# Recognition of barstar by a nanobody

The target was barstar, the inhibitor of the ribonuclease barnase, from Phyllobacterium, and the binder was a 117-residue nanobody. All structures and effects on binding described here were computed, not measured.

Target sequence: MNDYQRTALIDCTGIYTIEEFFQRYLDSTNPRFPANFGRNLDALWDAIEGGGPGCPVDFDHLHFINLQQFVDELGGPDSPWYQALRRVAGDATEVKLTLSLGGTS

Starting nanobody: QVQLQESGGGLVQPGGSLRLSCAASGSISKFNTVGWYRQAPGKQREPVAISGIFSSPAYAEPVKGRFTISRDNAQNKVYLQMNSLKPEDTAVYYCWLFDYSRRVESWGQGTQVTVSS

The two are predicted to dock like this:
Amino acid sequence: MNDYQRTALIDCTGIYTIEEFFQRYLDSTNPRFPANFGRNLDALWDAIEGGGPGCPVDFDHLHFINLQQFVDELGGPDSPWYQALRRVAGDATEVKLTLSLGGTS
Amino acid sequence: QVQLQESGGGLVQPGGSLRLSCAASGSISKFNTVGWYRQAPGKQREPVAISGIFSSPAYAEPVKGRFTISRDNAQNKVYLQMNSLKPEDTAVYYCWLFDYSRRVESWGQGTQVTVSS
């Protein structure tokens, strides 16, 4: 079973805003051209699927954990932004995304 | 992993222009992001320009409006057109290629650009 070769663990503890979410992504993955990364979900999609600014060259899997507090700040799991993130995670093929509200899946 | 070879560097006066070329040993038209980095003496290597698959090229702030990245997929070449050169642009310039599907980077050996009066 060969699911992933290299995983970035992105601990979202202490995140309250969407801007902080993207900063944690950048800090955890040290990607290429981080200053040109758009800090939105379209930019994340371009980075992970098209090799655009912010591309996480060292990883083929992004695992976000401890999302519960951030999701609560967004208005809960039905918030439009969190649902959009889940859709990106479900659609990604080149760099897989997985999301955990707690410290476990 | 492709091999990359830069050319086109040299000595130029302030306000001048240079066009850097980067020849790739393999195809650059499918799953390759291409870019340029530079490293001035005593400084860290820094990004200059990137061209991914989906989006328009992006540039580091100091070079916006003066530099243009392009590629010729038929010839497996990447270019950096550098206009209105300043002494601050003096650096070794590196071609960079990233196969985003395989997560493999390739770097050239670098070409020196010197902007001096």
């Amino acid at each position: 079973m060969n699911d992933y070769q290299r995983t970035a663990l992105i601990d979202c503890t202490g995140i309250y805003t969407i801007e902080e979410f993207f900063q944690r992504y950048l800090d955890s993955t040290n990607p290429r051209f981080p200053a040109n990364f758009g800090r939105n979900l379209d930019a994340l999609w371009d980075a992970i699927e098209g090799g655009g600014p912010g591309c996480p060259v060292d990883f083929d899997h992004l695992h976000f954990i401890n999302l519960q507090q951030f999701v609560d700040e967004l208005g809960g799991p039905d918030s439009p932004w969190y649902q959009a993130l889940r859709r990106v995670a479900g659609d990604a093929t080149e760099v897989k995304l997985t999301l955990s509200l707690g410290g476990t899946s | 992993q492709v091999q990359l070879q830069e050319s086109g560097g040299g000595l130029v006066q302030p306000g001048g222009s240079l066009r850097l070329s980067c020849a790739a040993s393999g195809s650059i038209s499918k799953f390759n992001t291409v870019g340029w980095y530079r490293q001035a003496p005593g400084k860290q290597r820094e990004p200059v320009a990137i061209s991914g698959i989906f989006s328009s090229p992006a540039y580091a702030e100091p070079v916006k409006g003066r530099f243009t990245i392009s590629r010729d997929n038929a010839q497996n070449k990447v270019y950096l057109q550098m206009n209105s050169l300043k002494p601050e642009d003096t650096a070794v310039y590196y071609c960079w290629l990233f196969d985003y599907s395989r997560r493999v980077e390739s770097w050239g050996q670098g070409t020196q650009v010197t902007v001096s009066s």

Residues are numbered sequentially along each chain, not by an antibody scheme.

The starting design sat across loops and neighbouring helical residues of barstar. Its framework residues Y37 and P47 joined I50 of CDR2 around target F33. Binder T33 in CDR1, I53 in CDR2 and Y100 in CDR3 hydrogen-bonded to the target backbone from E49 to G51, while other CDR2 residues reached target N36 and D46. In CDR3, F98 covered target C55 and V57, and W96 and E105 met target R32.

## Round 1: R103M

Methionine replaced R103 in CDR3, which only grazed target P56, V57, F59, E94 and V95. The modelled interaction became much weaker, and the starting sequence remained the working design. No reliable binding pose emerged, a loss that the arginine's faint contacts did not explain.

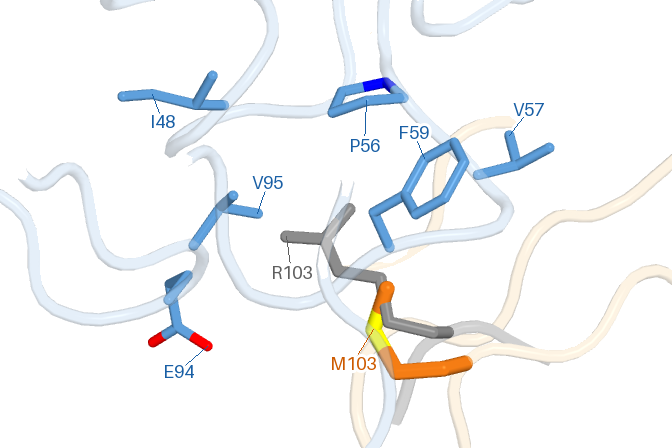
R103M overlaid on the earlier pose, with the old side chain gray, the new one orange and target residues, including V57, F59 and E94, blue. Dashes in these pictures mark polar contacts in a single prediction; a bond that most other predictions lack is treated as absent in the text.

## Round 2: I50P+S101T

Binder I50, resting against target F33 and P53, became proline, and S101, at the fringe of target E94, became threonine. The pair greatly weakened the modelled interaction and left the nanobody's position uncertain. Proline may have disturbed the CDR2 backbone and reduced its packing, although neither mutation was tested alone.

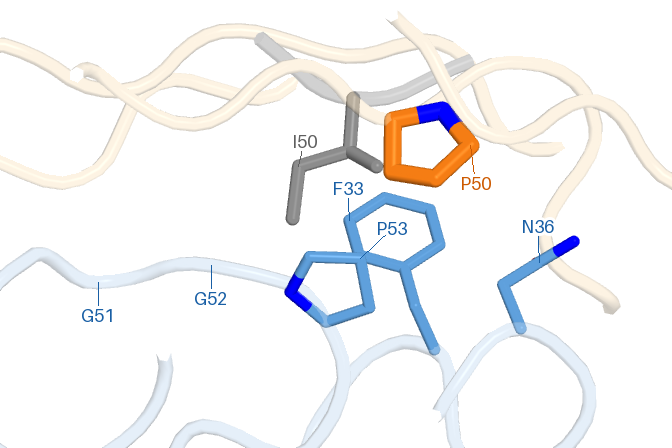
I50P among target F33, N36 and P53.

## Round 3: I53P+Y59Q

Both mutations affected CDR2 residues that hydrogen-bonded through their main chains, I53 to target G50 and Y59 to target N36. The result was a far weaker modelled interaction, with no dependable pose. Proline lacks an amide hydrogen and restricts the backbone, which could have broken the bond to G50, but Y59Q may also have contributed.

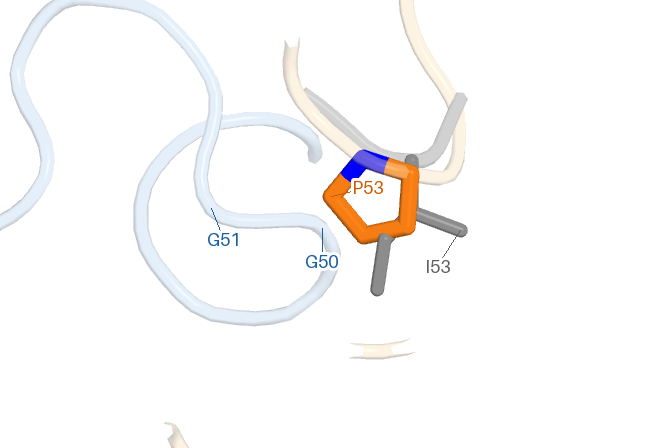
I53P beside target G50 and G51.

## Round 4: I50T

Threonine took the place of binder I50 against target F33 and P53. This single mutation weakened the modelled interaction sharply, and the complex could not be placed reliably. Threonine is branched like isoleucine but smaller and polar, so the target's two rings probably needed a fuller hydrocarbon partner.

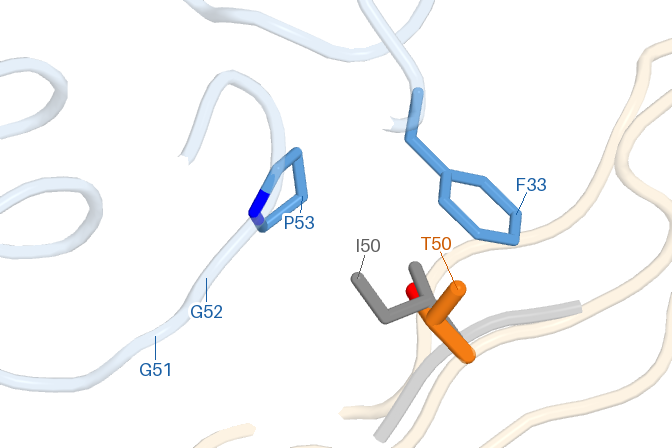
I50T overlaid on the earlier pose near target F33 and P53.

## Round 5: F98Y

A hydroxyl was added to F98, the CDR3 ring lying on target C55 and V57. The modelled interaction got weaker. Tyrosine touched the same residues, so the cost may have come from bringing a polar group into a nonpolar patch without a hydrogen-bond partner.

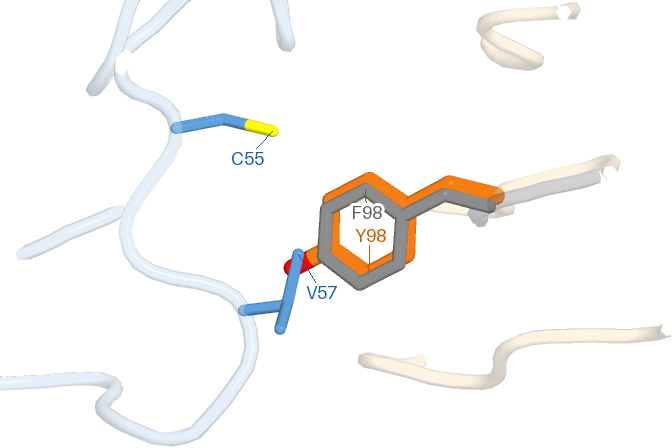
F98Y against target C55 and V57.

## Round 6: T33I

In CDR1, T33 lay against target G51 and hydrogen-bonded to its backbone. With isoleucine there, the modelled interaction was much weaker and no convincing pose was found. Isoleucine lacks the hydroxyl and adds bulk, either of which could have spoiled a close approach to the target's main chain.

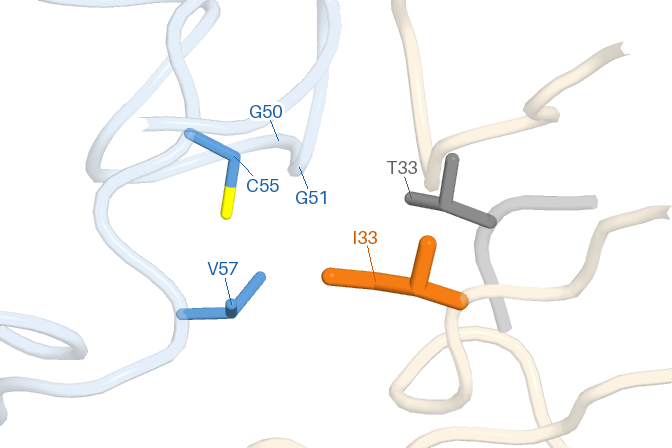
T33I near target G50, G51, C55 and V57.

## Round 7: F54M+E105D

Binder F54, spread over target D46, E49 and G50, became methionine. Binder E105, which formed a salt bridge with target R32 and touched V57, became aspartate. Together they left the modelled interaction far weaker and the pose unresolved. The loss of a flat ring, the shorter reach of the acid, or both could have been responsible.

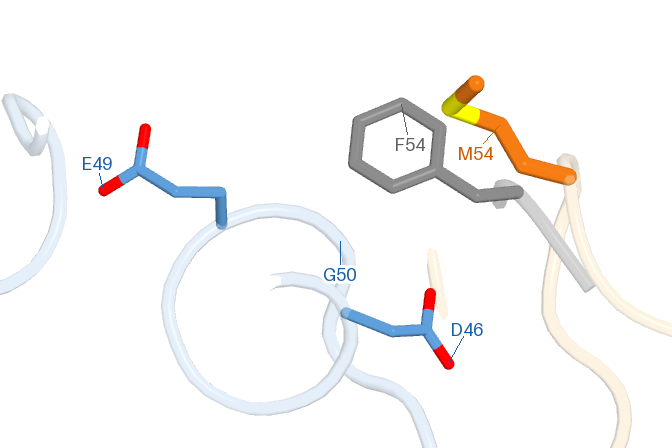
F54M overlaid on the earlier pose beside target D46, E49 and G50.

## Round 8: E105Y

Tyrosine was substituted for binder E105, the partner of target R32 and V57. A large weakening of the modelled interaction followed, without a trustworthy pose. A neutral ring cannot form the salt bridge, which suggested, consistently with round 7, that both the charge and the length of glutamate mattered. The working design was still the starting sequence.

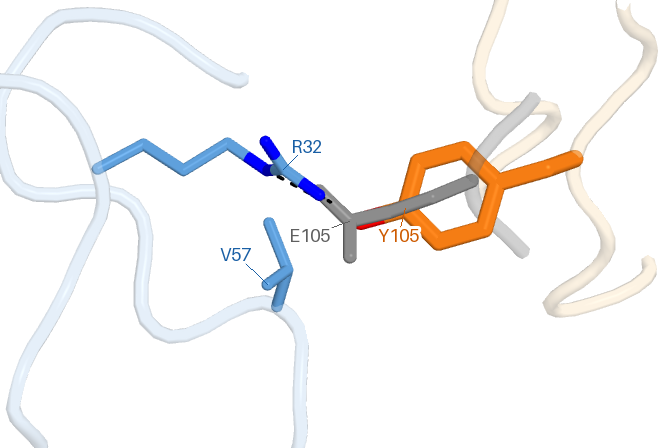
E105Y near target R32 and V57.

## Round 9: I53R

Arginine replaced binder I53, whose contact was a main-chain hydrogen bond with target G50. The modelled interaction got stronger, and I53R entered the working design.

R53 kept that bond, lay against G50 and formed a salt bridge with target E94, while binder F54 lost contact with target D46. The gain probably came from putting an idle side chain to use, since arginine offers both a long stem for packing and a positive tip for a nearby acid.

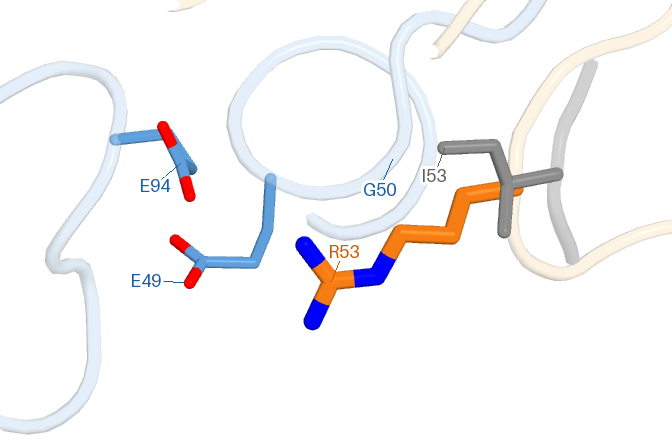
I53R with target E49, G50 and E94.

## Round 10: R103M

The mutation of round 1 was repeated in the design carrying R53, where binder R103 hydrogen-bonded to the backbone of target F59 and E94. This time the modelled interaction strengthened, and M103 was carried forward.

Methionine settled against target D60 and V95, and its backbone bonded to target R6. Binder Y100 lost a hydrogen bond to the backbone of target A47. A flexible, uncharged side chain may have fitted better once R53 had altered the contacts near E94. The same mutation thus had opposite predicted effects in designs only one residue apart.

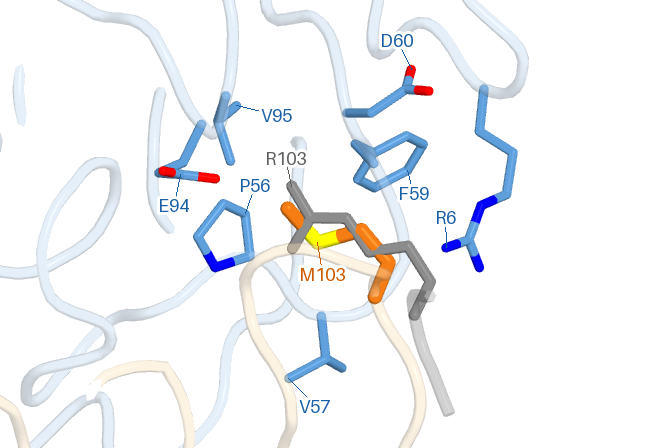
R103M among target R6, F59, D60, E94 and V95.

## Round 11: G52A+Y100L

Binder G52, which skimmed target G50 and G51, became alanine, while Y100, lying on target E49, G50, G51 and E94, became leucine. The pair made the modelled interaction stronger, and both joined the working design.

A52 still made only glancing contact, and L100 kept the tyrosine's partners except G51. Binder M103 exchanged target V95 for V57, and R53 lost its backbone bond to target G50. These shifts did not clearly explain the gain, and neither mutation could be credited alone.

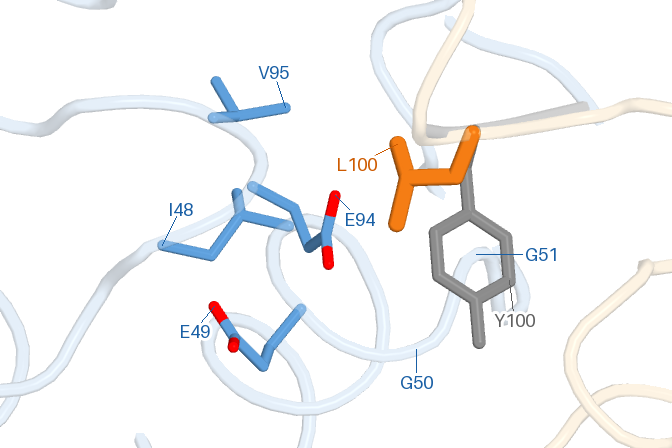
Y100L beside target E49, G50, G51 and E94.

## Round 12: I50Y+R53Y

Tyrosines replaced binder I50, on target F33 and P53, and R53, which by now lay on target G50 without its earlier salt bridge. The modelled interaction weakened greatly. Y50 additionally reached target G52, but Y53 hardly met G50, and binder T33 and W96 lost their packing on target G51 and F33, respectively. One or both rings may have pushed neighbouring contacts apart.

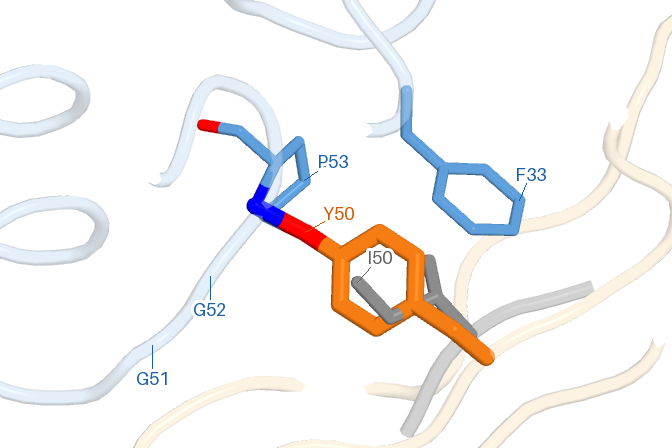
I50Y among target F33, G51, G52 and P53.

## Round 13: F98L

Binder F98, over target C55 and V57, was changed to leucine. The modelled interaction stayed about the same, so F98 was retained. Leucine covered the same patch, suggesting that a nonpolar side chain could serve without being aromatic. Nearby, binder T33 gained a bond to the backbone of target G50, and L100 traded target G50 for V95.

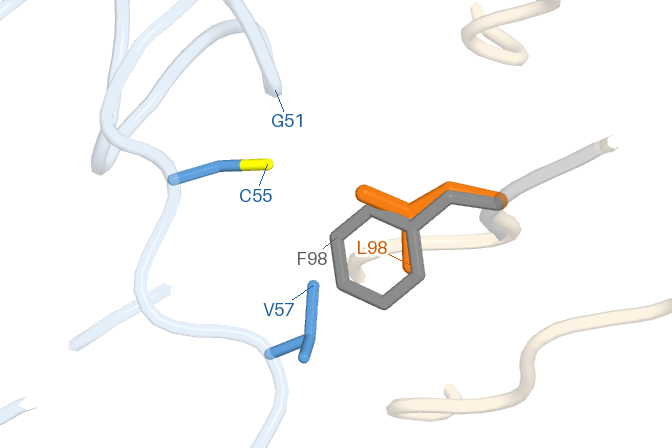
F98L with target G51, C55 and V57.

## Round 14: S55R

Arginine was introduced at binder S55, which had initially hydrogen-bonded to target D46 but now only brushed D46 and P53. The modelled interaction became far weaker, and no pose could be assigned with confidence. The nearby acid did not make a positive charge useful here, perhaps because so long a side chain had too little room.

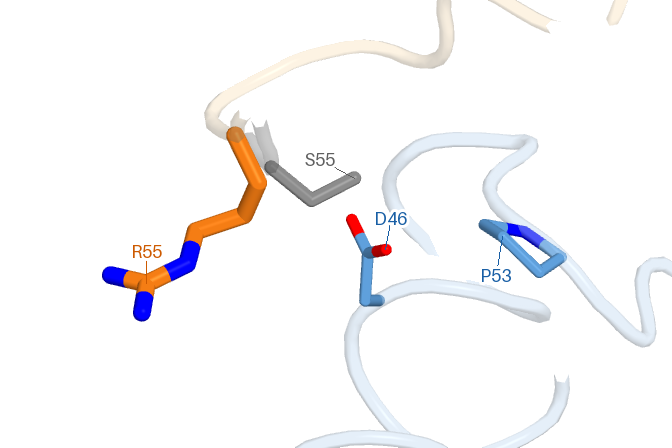
S55R overlaid on the earlier pose near target D46 and P53.

## Round 15: S55Y

The same serine, at the edge of target D46 and P53, was next changed to tyrosine. This weakened the modelled interaction, though less than arginine had. The ring made fuller contact with both target residues, but crowding, or screening D46 from water, may have outweighed that packing.

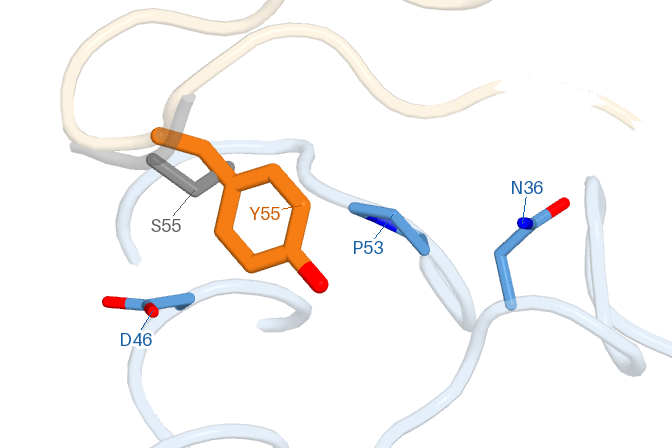
S55Y beside target N36, D46 and P53.

## Round 16: R53F+S55T

Phenylalanine replaced binder R53 on target G50, and threonine replaced S55 near target D46 and P53. The modelled interaction came out much weaker. T55 rested against D46, whereas F53 scarcely reached G50. The result echoed both the aromatic residue at position 53 in round 12 and the enlargements at position 55, so either mutation could have been costly.

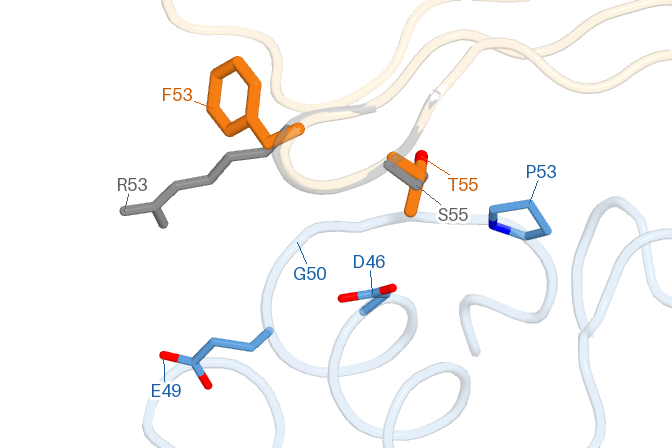
R53F+S55T with target D46, E49, G50 and P53.

## Round 17: W96M

W96 in CDR3, now touching both target R32 and F33, became methionine. The mutation produced a far weaker modelled interaction. M96 held R32 but not F33, and binder Y37, T33 and M103 lost packing on target F33, G51 and D60, respectively. New contacts from binder I50 and F98 to R32, and a restored backbone bond at R53, did not compensate. The broad indole probably supported the surrounding interface as well as its own contacts.

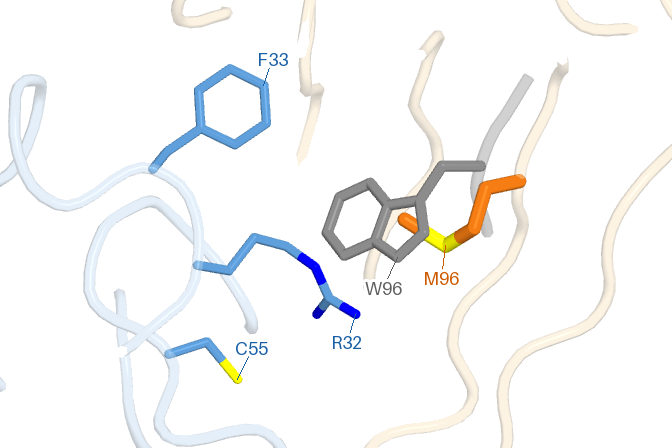
W96M near target R32, F33 and C55.

## Round 18: F98I

Isoleucine was tried in place of binder F98 on target C55 and V57, and the modelled interaction grew weaker. I98 kept both partners and binder R53 regained its backbone bond, but L100 lost target E49 and E94. Since leucine had been tolerated, the likely difficulty was shape, as isoleucine branches closer to the backbone.

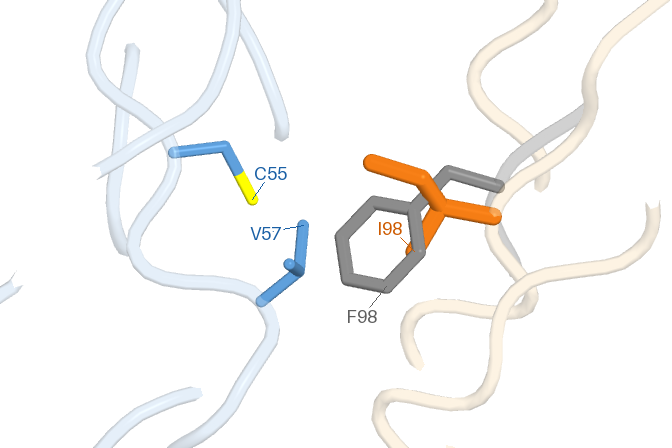
F98I against target C55 and V57.

## Round 19: F54L

Leucine replaced binder F54 over target D46, E49 and G50. The modelled interaction was essentially unchanged, and the working design kept F54. L54 touched the same residues, while binder R53 swapped its packing on G50 for a hydrogen bond to the backbone of target E49. Covering this surface appeared to matter more than having a ring.

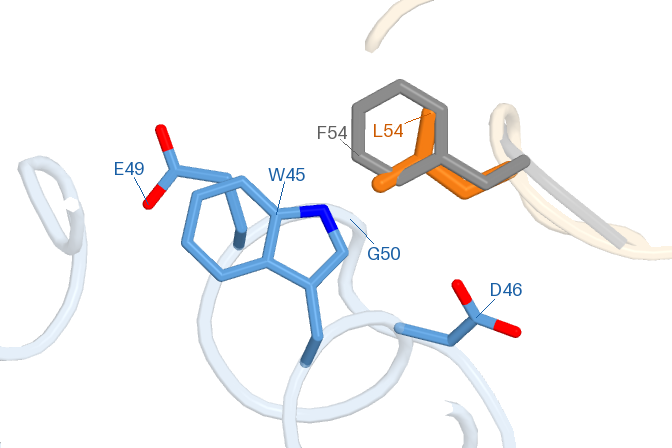
F54L beside target W45, D46, E49 and G50.

## The final design: G52A+I53R+Y100L+R103M

The best design overall was the one reached in round 11. Its modelled interaction was much stronger than that of the starting nanobody, and its interface was predicted with confidence.

Final nanobody: QVQLQESGGGLVQPGGSLRLSCAASGSISKFNTVGWYRQAPGKQREPVAISARFSSPAYAEPVKGRFTISRDNAQNKVYLQMNSLKPEDTAVYYCWLFDLSRMVESWGQGTQVTVSS

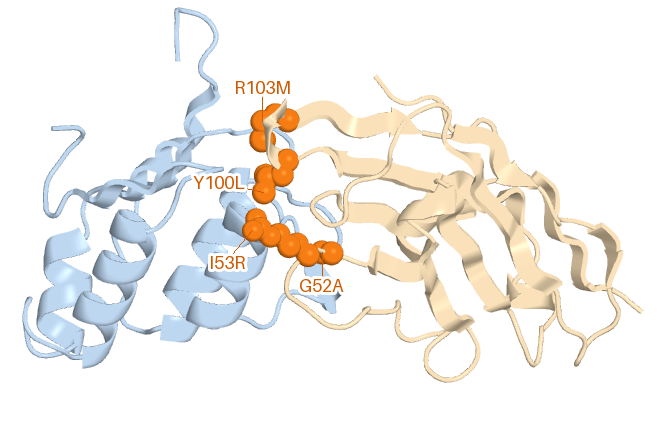
The final complex, with barstar pale blue, the nanobody pale orange and the side chains that differ from the start as orange spheres.

## What this target wants from a binder

The predictions favored a hydrophobic enclosure for target F33, built from binder Y37, P47, I50 and W96, with a glutamate at binder position 105 to pair with target R32. Target C55 and V57 suited phenylalanine or leucine at position 98. Along the target's glycine-rich stretch, the preferred binder residues were threonine at 33, arginine at 53, phenylalanine or leucine at 54 and a small serine at 55. Binder A52 and L100 were favored as a pair, and M103 only once R53 was present.

The predictions argued against a smaller polar residue at binder position 50, isoleucine at 33, bulk at 55, tyrosine or isoleucine at 98, and giving up the tryptophan at 96 or the charge at 105. Prolines and aromatic rings at 50 and 53 also fared poorly, although they appeared only in double mutants. Extra contact alone was an unreliable guide, because several variants touched more of barstar at the mutated position and were still predicted to bind more weakly.